Client: The target is a transcription elongation factor from Alphaproteobacteria.

Target sequence: MNKASVRSRLSDLASAELDGARAAYAEHLQASKPLEDEATDADDQAQAWTQAELAEDLEKMVRTAEAKVAALNTLDFGPKEVVEPGAIVTVDGRHFVIGITMDHFTCDGVELTGLSPRAPFYLAIDGLEKSDTAEFGGRTVRVDDIL

Starting binder sequence: SIKKEIEKLFKKILKGELAIGTRKKLKDYFKKNGFSNLDEKEINKIEEALYLSDVPEELVKEFIRLLRKYAQ

The two are predicted to dock like this:
Amino acid sequence: MNKASVRSRLSDLASAELDGARAAYAEHLQASKPLEDEATDADDQAQAWTQAELAEDLEKMVRTAEAKVAALNTLDFGPKEVVEPGAIVTVDGRHFVIGITMDHFTCDGVELTGLSPRAPFYLAIDGLEKSDTAEFGGRTVRVDDIL
Amino acid sequence: SIKKEIEKLFKKILKGELAIGTRKKLKDYFKKNGFSNLDEKEINKIEEALYLSDVPEELVKEFIRLLRKYAQ
Repeated sequence: MNKASVRSRLSDLASAELDGARAAYAEHLQASKPLEDEATDADDQAQAWTQAELAEDLEKMVRTAEAKVAALNTLDFGPKEVVEPGAIVTVDGRHFVIGITMDHFTCDGVELTGLSPRAPFYLAIDGLEKSDTAEFGGRTVRVDDIL
Repeated sequence: SIKKEIEKLFKKILKGELAIGTRKKLKDYFKKNGFSNLDEKEINKIEEALYLSDVPEELVKEFIRLLRKYAQ
């Protein structure tokens, strides 16, 4: 498995998430502009609060995506011997790249998942070495490999 | 109510750094089904997905605990 290829693929995915989040937020702002023309019943205040909550959620998604891109830019993908940010870790046959949260993706025929160092699963395996085990979710998990 | 507390915790979870697919699946599922039609297998899948997300463990535990209680 080529770590440089994984970094490149992950960076492309994070940038696509940012682009999508920005587009969704901009689209919401444009669609929201004629709110005063959409009074259909007694829920006008509730509808306004719902639109504000959606706008806040979309803005948060933009900030989160920006933070993911920034985090990748500072991540050290050099070889690792312990579970830490920048490692690619195999746990029970599943491959995780440690740095940011990302849906599973395929790189060079290998399926990986992006795992934030703040995720509960990461915290359970943080600092472990190859062949170490940890208890998580009522089961024992094993670190099979670290890159 | 327990339902209202579940809704409050779900909103907090949605503010975390979730994978986009995980976020979409959860929002679509609960919009269509509410919180009361979950079996244990579905709750376990939700729990696993949240543990892989940047969401505090204590928030996940409490959310899942309430989902299980409400499903009774």

Consultant: All structures and effects on binding are a prediction model's presumably reasonable guesses, not measurements.

Client: What does L52K do to the binder?

Consultant: Predicted affinity decreases sharply, so the starting design remains the parent. L52, in the binder's third helix, rests against a hydrophobic patch formed by target F96, L115 and F121. With lysine there, the binder cannot be placed reliably. The likely reason is the cost of burying a charge among nonpolar side chains.

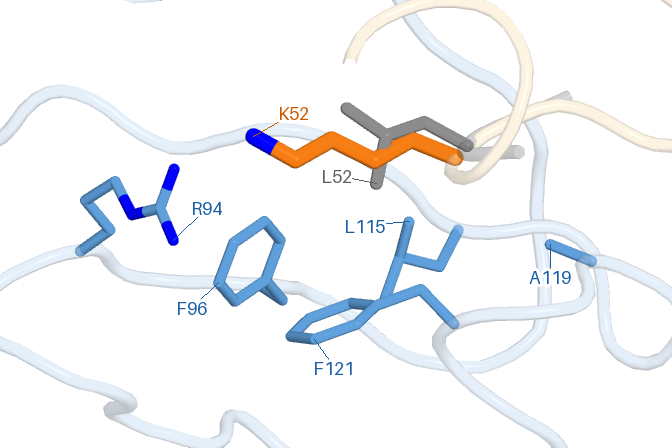
Binder L52K, with the old side chain in gray, the new one in orange, and target residues including F96, L115 and F121 in blue. The close-ups each come from a single predicted structure, whose polar contacts are dashed; only those that persist from model to model count as bonds in the text.

Client: What about D54S, in the loop after that helix?

Consultant: Predicted affinity is essentially unchanged, and the parent keeps D54. The aspartate forms a salt bridge with target R118, while serine offers the same arginine a hydrogen bond. A neutral polar partner seems to be enough here.

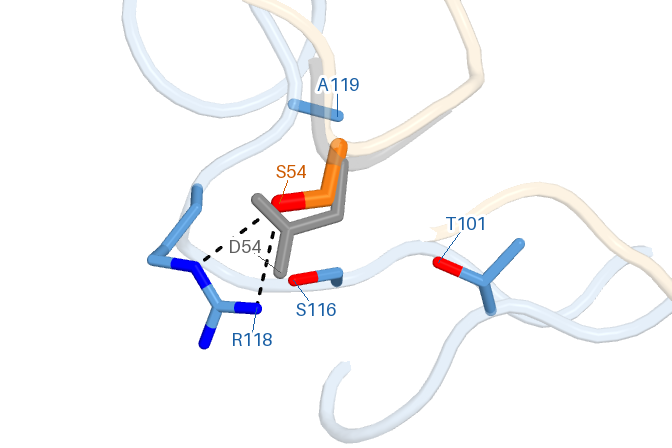
Binder D54S beside target S116, R118 and A119.

Client: How does the mutant E17G/A19L/R23K fare?

Consultant: It is disfavored by the calculation. The binder's loop residue E17 lies against target K68 and T101, hydrogen-bonds with T101 and forms a salt bridge with R118; glycine only grazes T101. Binder L19 adds target T101 to alanine's contacts with M102 and D103, while K23, in the second helix, loses arginine's contact with target M61. Any of these replacements could contribute.

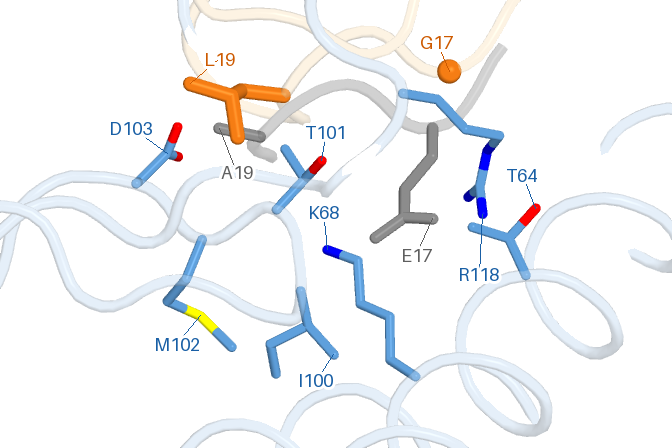
Binder A19L and E17G near target K68, T101, M102, D103 and R118.

Client: And E17R alone?

Consultant: That is expected to reduce affinity. Arginine touches target T64, but gives up the hydrogen bonds to T101 and brings a positive charge close to target R118. Turning attraction into repulsion plausibly accounts for the loss.

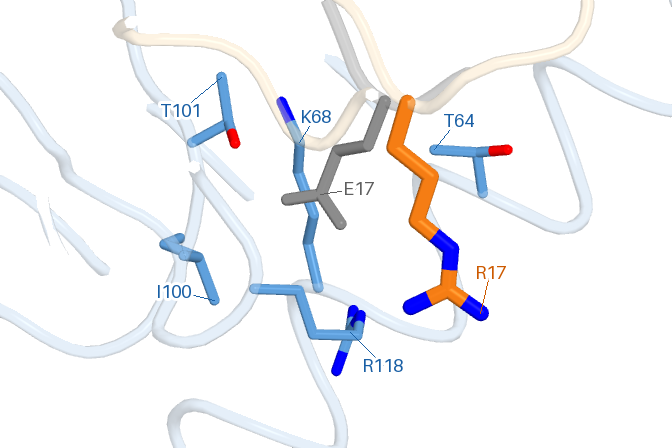
Binder E17R with target T64, K68, T101 and R118.

Client: What happens with K3E, in the first helix?

Consultant: Predicted affinity increases, and this mutant becomes the parent. Neither lysine nor glutamate makes a lasting contact with the target from this position, so the contacts do not explain the gain.

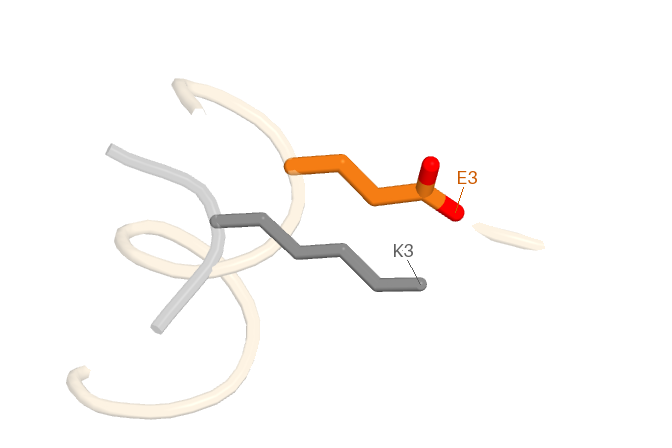
Binder K3E, with no target residue near enough to be drawn.

Client: What does E17D/R23G/L52Y do on that background?

Consultant: The calculation disfavors it. The shorter binder D17 pairs with target K68 instead of R118, and G23 loses a faint contact with target M61. Binder Y52 keeps the hydrophobic patch, reaches target T113 and hydrogen-bonds to R94. Elsewhere, binder G21 and T22 lose their hydrogen bonds to target D103, although binder K25 gains a salt bridge to it and the K15 backbone bonds to target K60. Tyrosine's own effect cannot be separated from the rest.

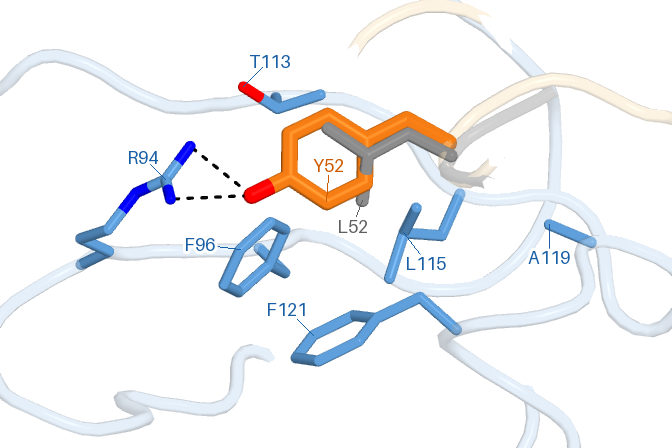
Binder L52Y among target R94, F96, T113, L115 and F121.

Client: How about I20N/S53W?

Consultant: Predicted affinity decreases. Binder I20, in the second helix, leans on the target's E17; asparagine trades that for a backbone hydrogen bond to target D103. At binder loop position 53, tryptophan only brushes target A119 and P120, as serine does. Binder A19 also loses target M102, and binder E48 loses its salt bridge to target R94, suggesting a disturbance beyond the replaced residues.

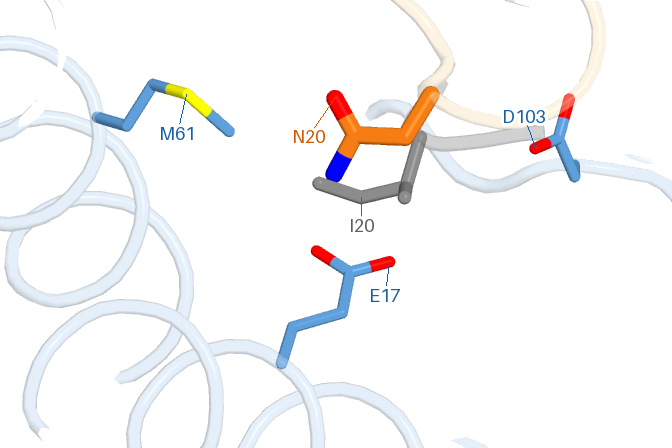
Binder I20N near target E17, M61 and D103.

Client: What is the outcome for T22Y/E57V?

Consultant: This pair is expected to reduce affinity greatly. Binder T22 hydrogen-bonds to target D103 through both backbone and side chain. Tyrosine does neither, and the neighboring G21 loses its backbone bond too. Binder K15 also ends up near the like-charged target K60. In the binder's fourth helix, V57 touches target P120 just as glutamate does, so the disruption around D103 is the likelier cause, though it is not isolated.

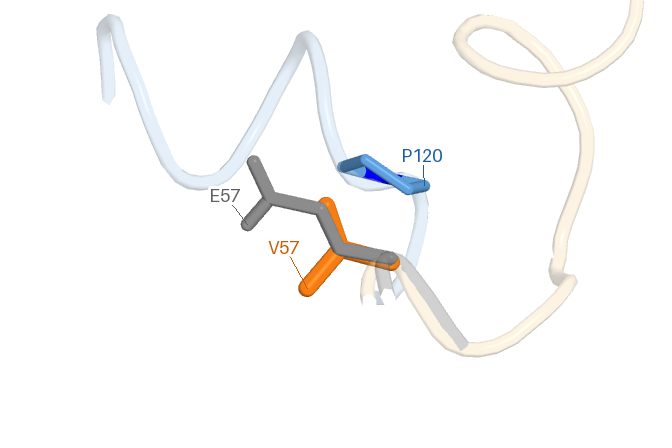
Binder E57V beside target P120.

Client: What about A19G?

Consultant: The calculation has no clear preference, so alanine stays. This binder loop residue sits against target M102 and D103, whereas glycine only skims T101 and D103. The methyl group apparently contributes little.

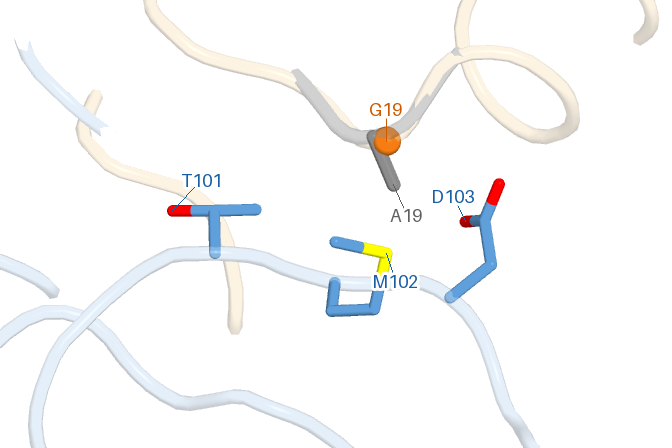
Binder A19G with target T101, M102 and D103.

Client: And K45E/L52F/E57K?

Consultant: This mutant is expected to enhance affinity, and all three replacements pass into the parent. Binder F52 retains leucine's contacts with target F96, L115 and F121 and adds R94. Binder E45, like the lysine it replaces, has no stable target partner, and K57 still touches target P120. The binder's K15 backbone gains a hydrogen bond to target K60. An aromatic ring may cover the hydrophobic patch more fully, but the credit belongs to the set.

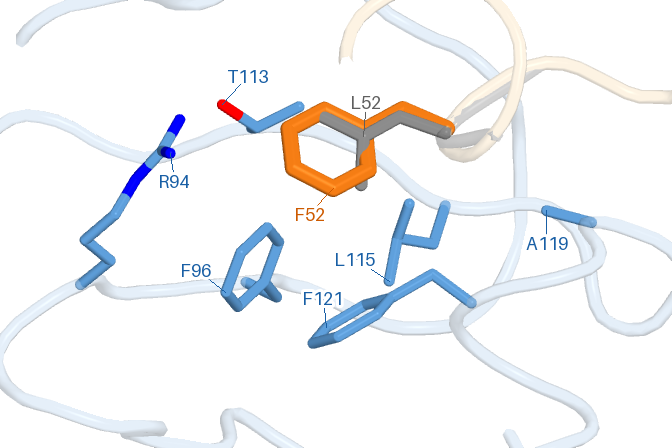
Binder L52F among target R94, F96, L115 and F121.

Client: How does E17D/I20T/L50F compare with that parent?

Consultant: Predicted affinity decreases. Binder D17 again forms its salt bridge with target K68 instead of R118. Binder T20 keeps contact with the target's E17 and adds a hydrogen bond to it, while position 50, in the third helix, hardly reaches target P120 with either side chain. Both mutants containing D17 suggest that glutamate's longer reach matters, though neither tests it alone.

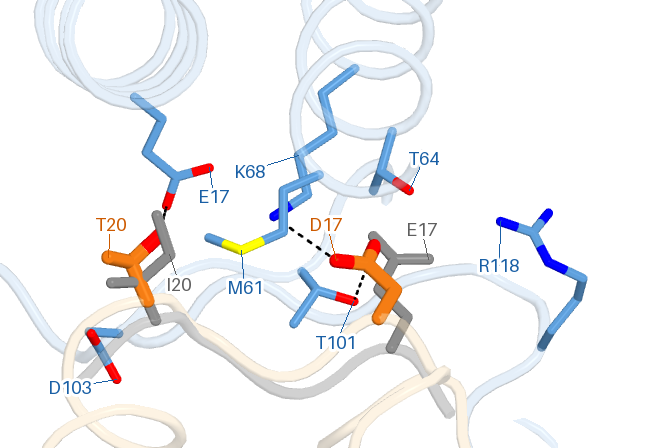
Binder E17D and I20T near target E17, T64, K68, T101 and R118.

Client: What does A19N do?

Consultant: It is strongly disfavored by the calculation. Asparagine adds target T101 to alanine's contacts, and binder I20 gains target M61, but binder E17 no longer lies against target K68 and T101. A larger residue at position 19 may crowd its loop neighbor out of place.

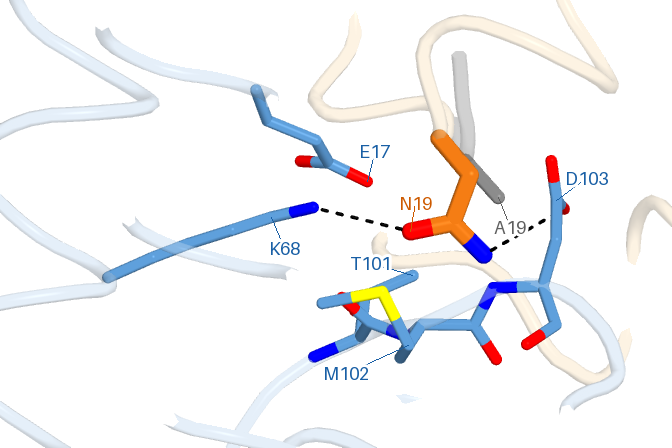
Binder A19N beside target K68, T101, M102 and D103.

Client: And A19V?

Consultant: Valine is expected to reduce affinity, though less than asparagine. It touches target T101 and D103 but leaves M102, and binder T22 loses its hydrogen bonds to D103. With glycine tolerated and both larger residues disfavored, space seems limited here.

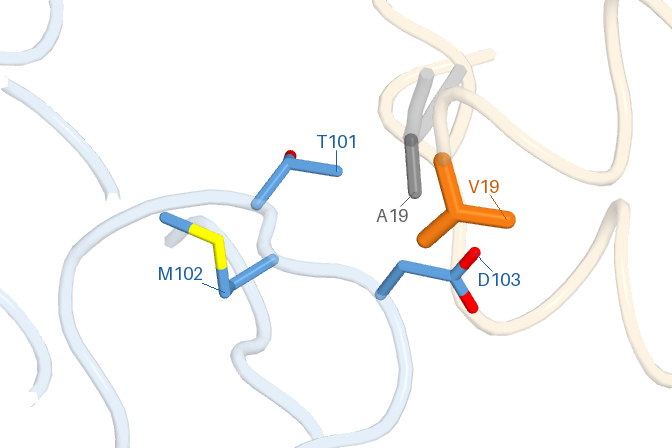
Binder A19V with target T101, M102 and D103.

Client: What happens with K15I/R23M/L50Y?

Consultant: Predicted affinity decreases steeply. In the binder's first helix, I15 rests on target D57 and K60 but lacks the parent's backbone hydrogen bond to K60. Binder M23 loses target M61, and Y50 remains at the fringe of target P120. Binder D54 gains a hydrogen bond to target S116, while binder E17 loses target K68. No single replacement can be blamed.

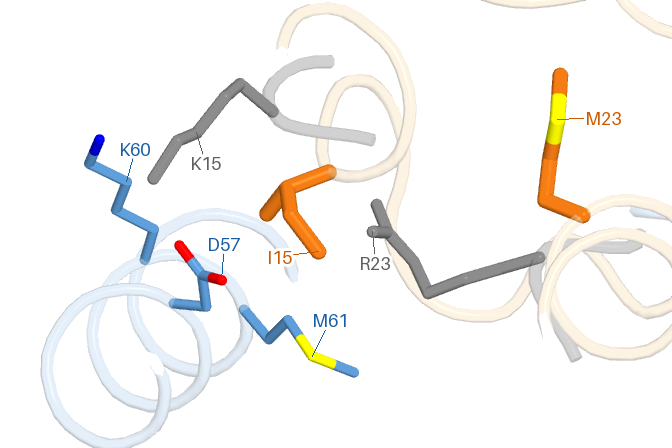
Binder K15I and R23M near target D57, K60 and M61, with the old binder laid onto the new pose.

Client: How about D39T/A49G?

Consultant: The calculation favors this mutant, making it the parent. Neither binder position, 39 in a loop or 49 in the third helix, holds a target contact before or after. Elsewhere, binder L14 gains target W49, and binder R23 and K27 form salt bridges with target D57. Meanwhile binder A19 loses target M102, and T22 loses its hydrogen bonds to target D103. The binder may settle differently on the target, an indirect effect that cannot be assigned to either replacement.

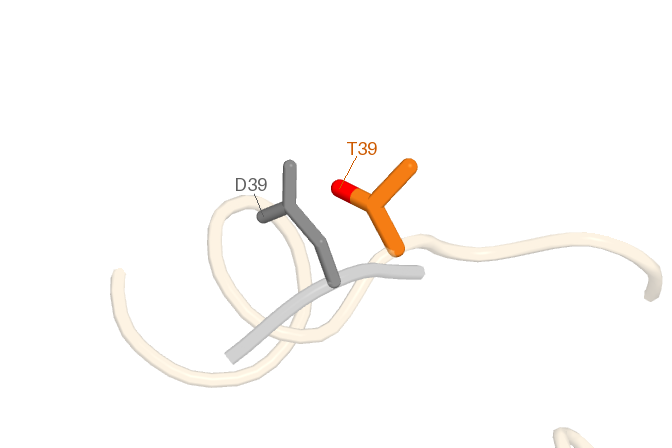
Binder D39T, with no target residue close enough to be shown.

Client: What does K27L do, in the second helix?

Consultant: Predicted affinity holds about level, and the parent keeps K27. Lysine touches target W49 and pairs with D57, whereas leucine has no persistent contact. That salt bridge appears dispensable, perhaps because binder R23 also pairs with D57.

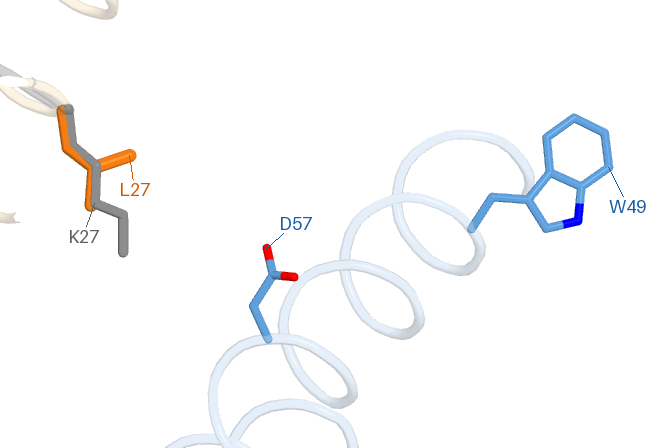
Binder K27L near target W49 and D57.

Client: And R23M/E48I?

Consultant: Together they are expected to reduce affinity. Binder M23 keeps target M61 but cannot form a salt bridge with D57. In the third helix, I48 only grazes target R94, where glutamate supplies an opposite charge. Binder L14 and F30 also lose target W49 and Q47, respectively. Lost charge pairing is a plausible cause, with each replacement's share unknown.

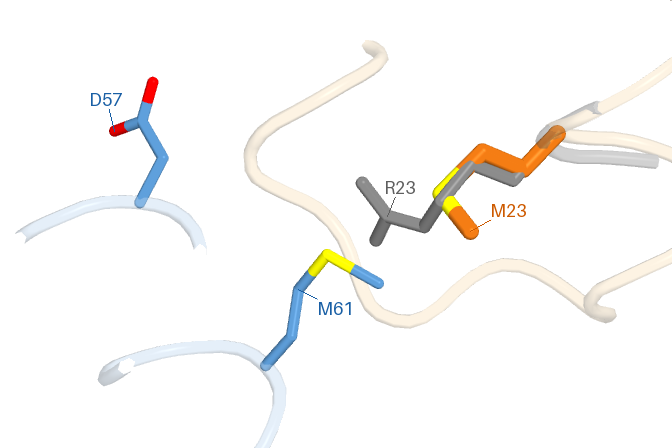
Binder R23M beside target D57 and M61.

Client: What about E7S/R23Q?

Consultant: Little change in affinity is expected, so the parent stays. Binder S7, in the first helix, loses a marginal contact with target Q47. Binder Q23 gives up the salt bridge to target D57 and scarcely touches M61. Binder L14, K15 and F30 lose their contacts with target W49, K60 and Q47 as well. Tolerance of these losses hints that E48I is the costlier part of R23M/E48I, without proving it.

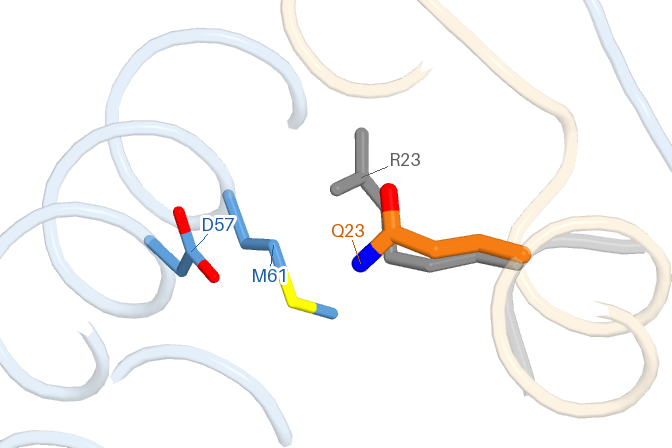
Binder R23Q beside target D57 and M61.

Client: Which design comes out best overall?

Consultant: The one carrying K3E/D39T/K45E/A49G/L52F/E57K. Its predicted affinity is far higher than the starting design's, and its interface is modelled with confidence.

Its sequence is: SIEKEIEKLFKKILKGELAIGTRKKLKDYFKKNGFSNLTEKEINEIEEGLYFSDVPKELVKEFIRLLRKYAQ

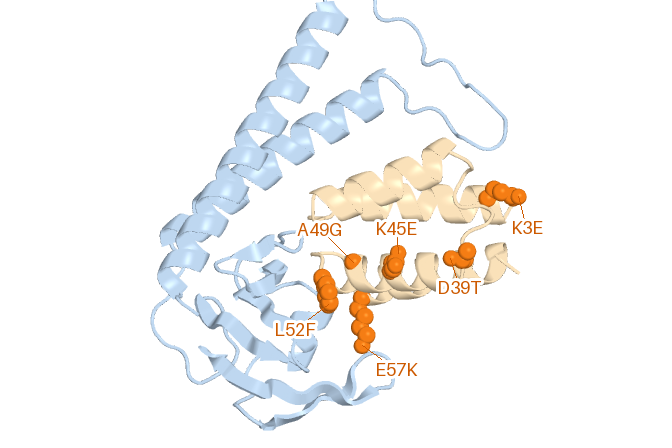
The final complex, with the target in pale blue, the binder in pale orange and side chains that differ from the start as orange spheres.

Client: So what does this target want from a binder?

Consultant: The predictions favor a hydrophobic residue at binder position 52, leucine or the best design's phenylalanine, against target F96, L115 and F121. Beside it, binder Y51 lies on target P120 and F136 and shares a backbone hydrogen bond with F121, although no mutant tests it.

Around that patch, acidic binder residues meet target arginines. Glutamate is favored at position 17, facing target R118, and probably at 48, facing target R94, while position 54 accepts serine as well as aspartate. Binder position 19 does best small, as alanine or glycine. The nearby G21 backbone bond to target D103 looks worth preserving, since the mutants that lose it are disfavored. Binder I20 and T22 are sensible to keep, though their replacements appear only in combinations.

The salt bridges from binder R23 and K27 to target D57 each seem optional, and positions outside the interface can raise predicted affinity for reasons the contacts leave unclear. What the predictions most clearly advise against is lysine at binder position 52, arginine at 17, and side chains larger than alanine at 19.